Designing a minibinder against PhoU

The target was the phosphate-specific transport system accessory protein PhoU from an Actinomycetes bacterium, possibly a single domain of it: MRKIFHDELKLVKKDILKMGVLVEQRIHNAINALVNDDLASAEEVVKGDDDIDKFYIDLEANSMRLLATQSPVAKDLRFIYSVLFVTIHLERMGDLASNIASMVSKASGGPRLENMLGIIQEMGVLSSKIVHSSLEAFDKKDLELAKRLPEMDEPIDNLFKLFFKELVNQAGNEETVDAASNMVLAARYVERIADHAVDIGERVNFLVTGQL

The starting design was a 70-residue minibinder: HDDDDDDEAKAEFDQMLKDILLMLIGAVPPSANLRYFIKHFQNKPNMSDDSRKAVMDRLEEAEAEAAAAQ

This is the structural model for those sequences.
Amino acid sequence: MRKIFHDELKLVKKDILKMGVLVEQRIHNAINALVNDDLASAEEVVKGDDDIDKFYIDLEANSMRLLATQSPVAKDLRFIYSVLFVTIHLERMGDLASNIASMVSKASGGPRLENMLGIIQEMGVLSSKIVHSSLEAFDKKDLELAKRLPEMDEPIDNLFKLFFKELVNQAGNEETVDAASNMVLAARYVERIADHAVDIGERVNFLVTGQL
Amino acid sequence: HDDDDDDEAKAEFDQMLKDILLMLIGAVPPSANLRYFIKHFQNKPNMSDDSRKAVMDRLEEAEAEAAAAQ
Repeated sequence: MRKIFHDELKLVKKDILKMGVLVEQRIHNAINALVNDDLASAEEVVKGDDDIDKFYIDLEANSMRLLATQSPVAKDLRFIYSVLFVTIHLERMGDLASNIASMVSKASGGPRLENMLGIIQEMGVLSSKIVHSSLEAFDKKDLELAKRLPEMDEPIDNLFKLFFKELVNQAGNEETVDAASNMVLAARYVERIADHAVDIGERVNFLVTGQL
Repeated sequence: HDDDDDDEAKAEFDQMLKDILLMLIGAVPPSANLRYFIKHFQNKPNMSDDSRKAVMDRLEEAEAEAAAAQ
């Protein structure tokens, strides 16, 4: 029945939005663990959250089942393809959060580069806003919000440039260069999380209009 | 364990390391601190010789451009 099929599509959307909330929490926890030198929290992030993995597996399986059994057309087909796309990006963001958290143990016992950590924290706040907005744009099919995501990314790009200037100021000797190396990796992971969120927003255009 | 998967992961990480250093060279003026960091960072075992050469070529180009502008 078409009613039952559209109820299943609503459940798929609810599940991907729940996956999104878990990914947002994982990003938040990873960045806070890094900034606060919290090894216990970092270890919990690195060991993973089986709930995110379960959502990924279930959403992929349910999406493929619906494609195979329901012959969806037009906007319903675009929705299911967009779910698969968003699911991949959310899983990648989860992996990037784990990479950030793994930097905590590598930085343990070394110097704290507080100015660089402060920039990473600001980048993290902005990246989390882009992730949240990308999922809201997907949920509500909000093209105007989706089109603003690249503009929301500009302050992150500017912070990354500031981060590079601070890196050069702090990385001129043996005592600090390894710590700076770990921090630039962490900053890159945060910037890549924002990039994935912008990519989710670009898929909203396909969802709404049928054009990539 | 799979050699093809391991090679792909190493290539992705190598590309990320290369991209970081190229972005850094593009974002700040040349300096002794910049050169020190780049040489230290690229000695990490996961960066390929090809990527190291590309980064050093770009750094030397940037240094030459800065000198010409003075």

The site ran from F160 to R192 of the target, across two helical stretches and the loop between them. It offered hydrophobic side chains such as F164, L167, V168 and L185, alongside charged ones such as D178 and R188. The binder faced it with its first two helices and their connecting loop. All the structures and binding outcomes that follow were computed rather than measured. Every swap was made in the binder, on the best design so far.

Round 1. We begin in the second helix with K44→E, which was predicted to destabilize the complex. The lysine had formed a salt bridge with the target's D178, whereas the glutamate found no lasting partner. The binder's F41 also lost touch with the target's V184, although its F13 and I20 gained contacts. Replacing an attraction with a like charge near D178 was the likely cost, and the lysine stayed.

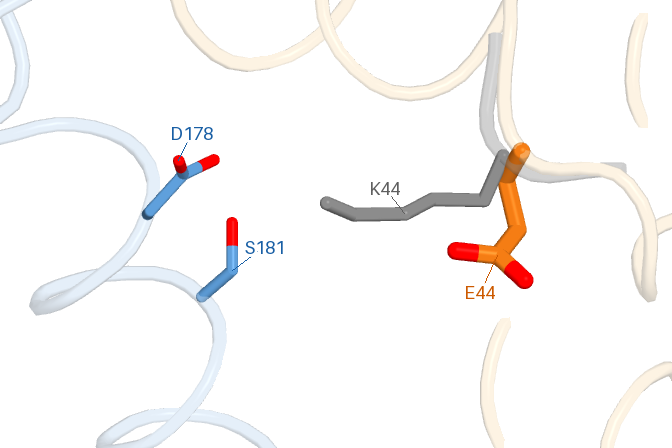
K44→E beside the target's D178 and S181, with the old side chain in gray, the new one in orange and target residues in blue. The close-ups each come from a single predicted structure, whose polar contacts are dashed; a bond that most other predictions lack is treated as absent in the text.

Round 2. F41→N, in the same helix, disfavored binding in the model. The phenylalanine ring had rested against the target's S181, V184 and L185, while asparagine made only a hydrogen bond to S181. A small polar group apparently could not make up for uncovering that hydrophobic patch, so F41 was retained.

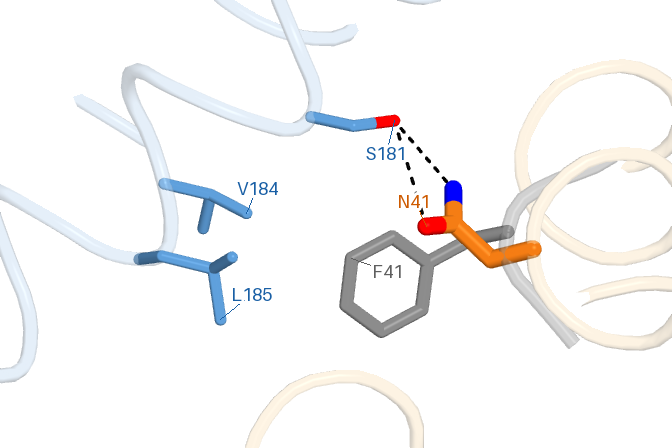
F41→N with the target's S181, V184 and L185.

Round 3. For M23→Q, in the first helix, the predicted binding outlook was positive. Like methionine, glutamine lay against the target's F160 and F164, but its amide added a hydrogen bond to R188. The binder's Y36 also gained one to the target backbone at E174. The two side chains have similar reach, which probably let glutamine add a polar interaction without giving up the packing. This became the best design so far.

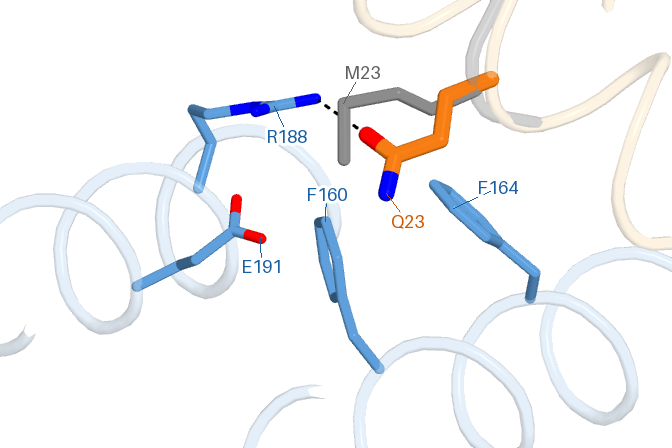
M23→Q with the target's F160, F164, R188 and E191.

Round 4. As a variant of that design, L34→I was expected to be a weaker binder. Either residue, in the second helix, touched the target's V168. Nearby, the binder's N33 lost its packing against V168, and its Y36 lost the bond to E174. Isoleucine branches closer to the backbone and may have fitted this helix less comfortably, but the contacts did not settle the cause. Leucine stayed.

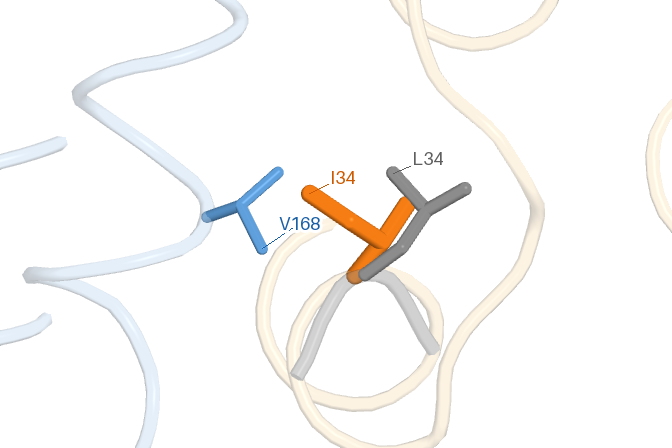
L34→I next to the target's V168.

Round 5. Together, L17→I, V28→I and N33→S were predicted to destabilize the complex greatly. Position 17, in the first helix, still only grazed the target's L185, and position 28, in the loop, still met F164, K165 and V168. The clearest change came in the second helix, where N33 had hydrogen-bonded to the backbone of the target's V168 and the shorter serine only brushed that area. The binder also lost its A27 contact with F164 and its Y36 bond to E174. Serine's short reach was a plausible cause, though it was never tested alone. The set was dropped.

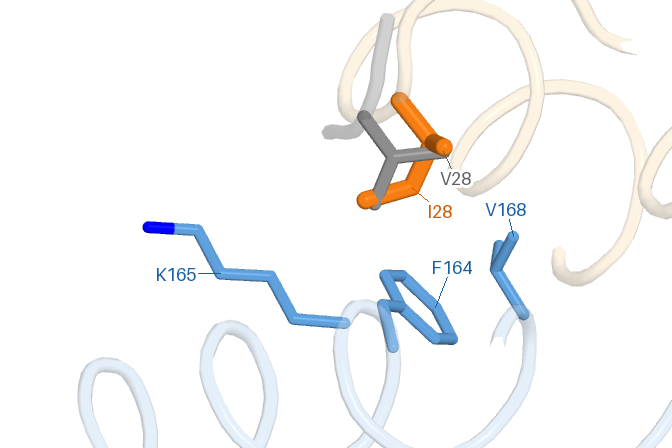
V28→I with the target's F164, K165 and V168.

Round 6. L17→M, Q23→V and L24→S, all in the first helix, strongly disfavored predicted binding. The model could not place this variant reliably, so we can reason only from the old contacts. L17 had been marginal, but valine could not reproduce Q23's hydrogen bond to the target's R188, and serine offered little of the nonpolar surface that L24 had laid against F164 and L167. Either loss could have mattered, and none of the swaps was kept.

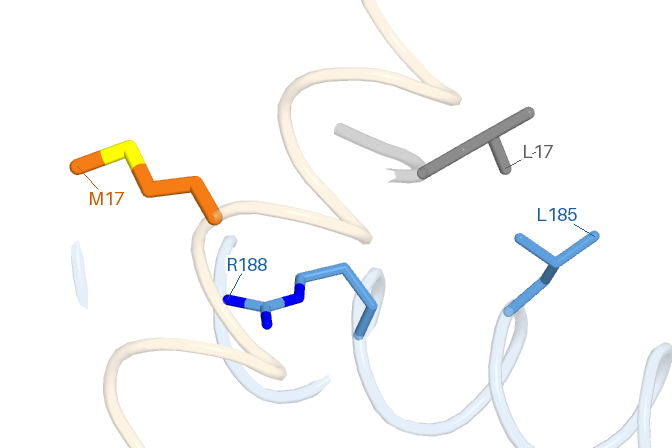
L17→M near the target's L185 and R188, with the variant laid onto the earlier design's pose.

Round 7. The computed outlook for H40→D, in the second helix, was strongly negative. Histidine had leaned on the target's V177 and hydrogen-bonded to D178, and with aspartate no dependable binding arrangement emerged. The swap presumably removed both interactions while bringing a negative charge up to D178, much as in round 1. Histidine remained.

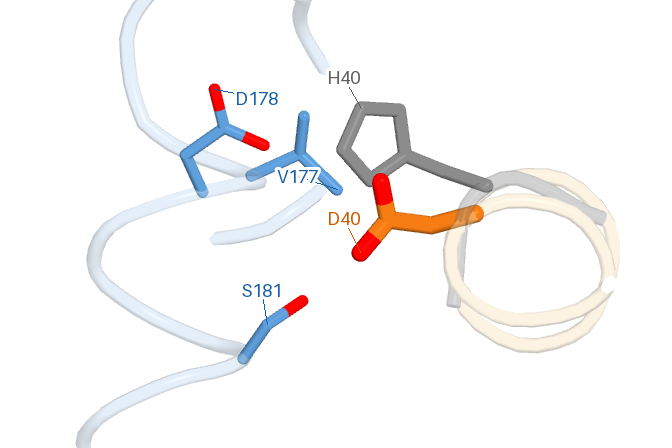
H40→D by the target's V177, D178 and S181, with the variant superimposed on the earlier design's pose.

Round 8. The variant carrying D7→E, A27→V and P45→Q was predicted to be a stronger binder. At the end of the first helix, alanine had touched the target's F164, and valine reached K161 as well. The binder's I20 also gained contact with F164. Position 7 remained out of contact, while Q45, in the second helix, just brushed the target's L185. Fuller packing could have helped, as could removing a proline from a helix, but no swap was isolated. N33's packing and Y36's bond to E174 disappeared here too, so their loss was a doubtful explanation for round 4. All three swaps were carried into the new best design so far.

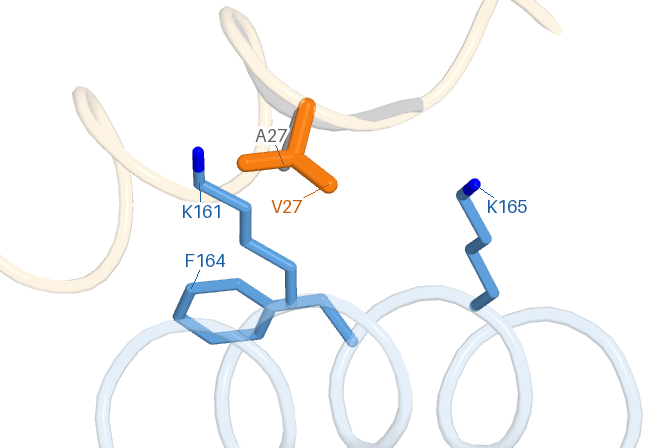
A27→V with the target's K161, F164 and K165.

Round 9. Q42→M left the modelled stability of the complex about the same. Although this position lay in the second helix next to F41, neither side chain engaged the target consistently. The added hydrophobic surface seemingly had nothing to cover, and the swap was not adopted.

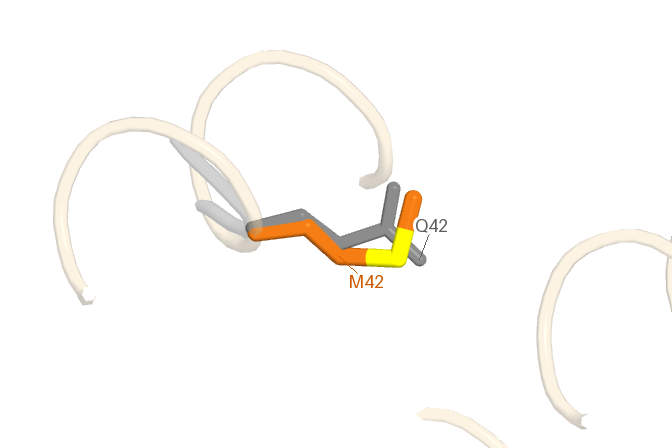
Q42→M, with no target residue close enough to be drawn.

Round 10. Within the binding region, Q23→W, H40→F and F41→W together heavily disfavored binding in the prediction. The new rings all still met the target: W23 at F160 and F164, F40 at V177 and D178, and W41 at S181, V184 and L185. However, the hydrogen bonds from position 23 to R188 and from position 40 to D178 were gone, and a new one from the binder's K44 to S181 did not rescue the design. Lost polar partners or excess bulk may have been responsible. The set was discarded.

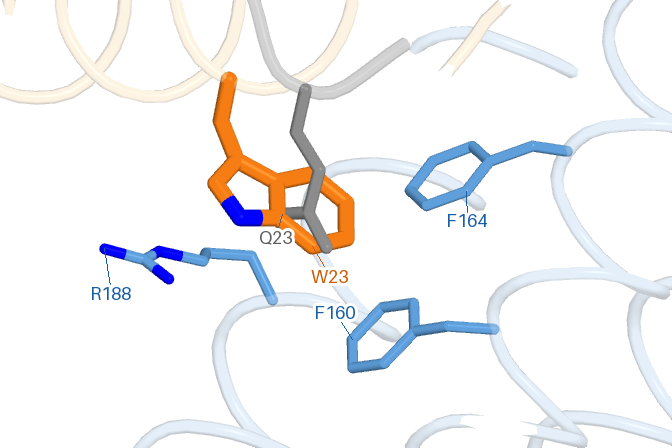
Q23→W with the target's F160, F164 and R188.

Round 11. For N43→K in the second helix, with D49→A and R52→Q in the third, the predicted outlook was roughly neutral. None of these positions held on to the target before or after, though the binder's N33 regained contact with the target's G172. These charge changes were probably too far from the interface to matter, and they were not carried forward.

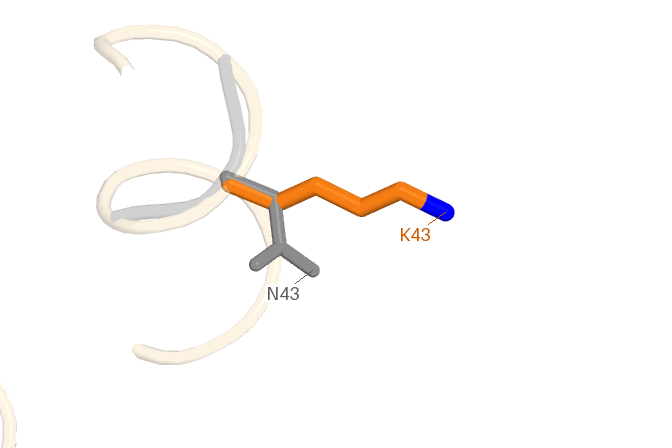
N43→K, with no target residue near enough to appear.

Round 12. The E12→A variant was expected to bind about as well as the best design so far. Both residues suit a helix, and at this spot in the first helix neither made lasting contact with the target. There was apparently little to gain or lose, so glutamate stayed.

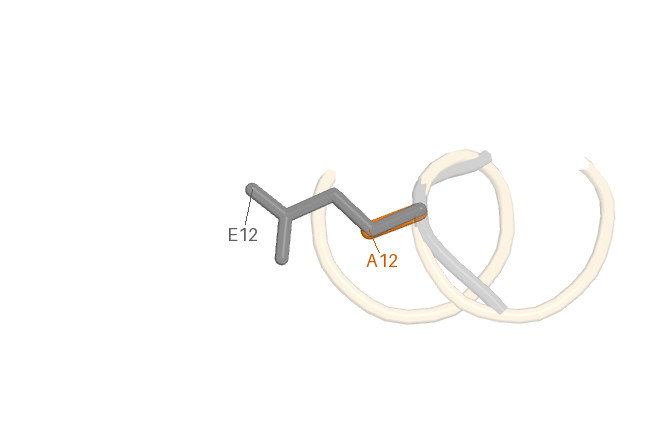
E12→A, with no target residue within drawing range.

Round 13. L24→Y, in the first helix, was computed to destabilize the complex severely. Tyrosine kept leucine's contacts with the target's F164 and L167, reached V168 and hydrogen-bonded to its backbone. The binder's I20 and F37 gained contacts too, so the contacts did not explain the result. Perhaps the larger ring strained a space suited to leucine, or its hydroxyl was costly to bury. Leucine was retained.

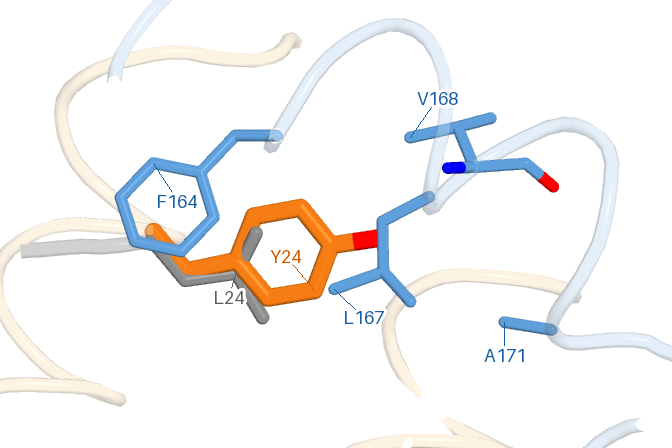
L24→Y among the target's F164, L167, V168 and A171.

Round 14. N33→Y, H40→Y and F41→Y, along the second helix, were predicted to disfavor binding strongly. No trustworthy structure of the complex resulted. The swaps replaced the residues that had hydrogen-bonded to the target's V168 backbone and D178, and added a hydroxyl to the ring that had covered V184 and L185. Crowding and lost bonds were both plausible, but the blame could not be divided. The set was rejected.

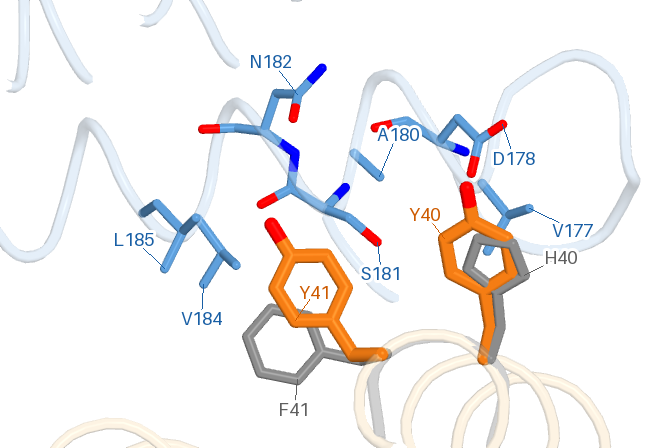
F41→Y and H40→Y near the target's V177, D178, S181, V184 and L185, with the variant laid onto the earlier design's pose.

Round 15. With L24→Q, S31→Q and Y36→L, the modelled outlook was sharply negative, and the binder's placement was again uncertain. L24 had supplied a nonpolar contact to the target's F164 and L167. S31, in the binder's loop, had only skimmed V168, while Y36, in the second helix, had lain across G172, N173 and V177. A polar group at 24 or the missing ring at 36 may have undermined the interface. These swaps were also left behind.

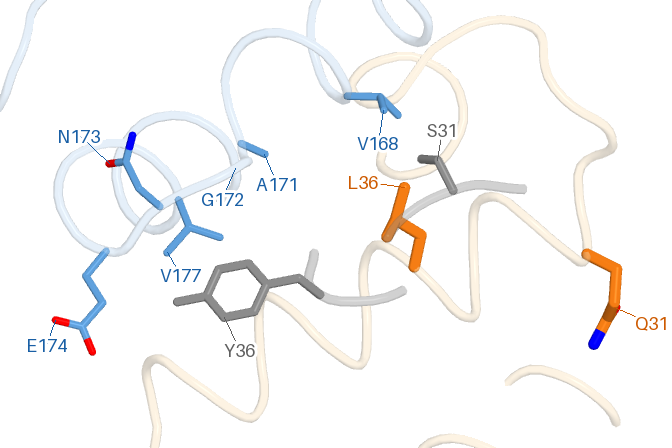
Y36→L and S31→Q near the target's V168, V177 and loop residues A171 to E174, with the variant superimposed on the earlier design's pose.

The best design overall came from round 8 and carried D7→E, M23→Q, A27→V and P45→Q. It was predicted to bind better than the start, with a confidently modelled interface: HDDDDDEEAKAEFDQMLKDILLQLIGVVPPSANLRYFIKHFQNKQNMSDDSRKAVMDRLEEAEAEAAAAQ

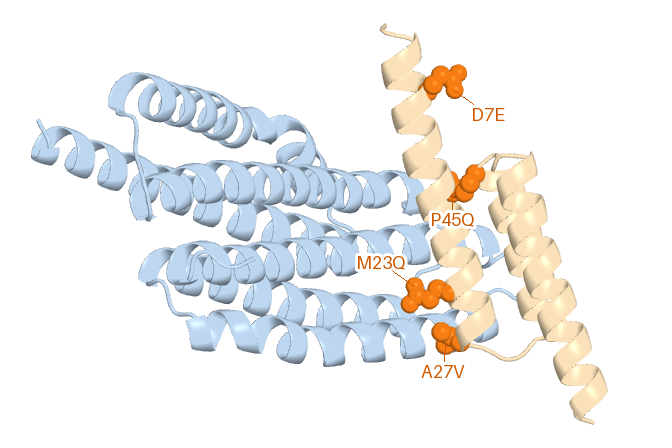
The whole final complex, with the target in pale blue, the binder in pale orange and the side chains that differ from the start as orange spheres.

So what did this target want? The predictions favored a closely fitted hydrophobic interface. The binder's L24, V27 and V28 gathered around the target's F164, its L34 met V168, and its F41 covered V184 and L185. Leucine was preferred to tyrosine at 24 and to isoleucine at 34, and phenylalanine to asparagine at 41. The binder's M16, I20 and F37 also carried the interface but were never varied, and its Y36 covered the target's loop.

Around that packing, the predictions favored well-placed polar partners: glutamine at 23 for the target's R188, histidine at 40 and lysine at 44 for D178, and, less certainly, asparagine at 33 for the V168 backbone. They argued against acidic side chains facing D178 and against loading the interface with larger aromatic rings, even when those added contacts. Swaps at 12, 42, 43, 49 and 52, off the binding surface, made little predicted difference.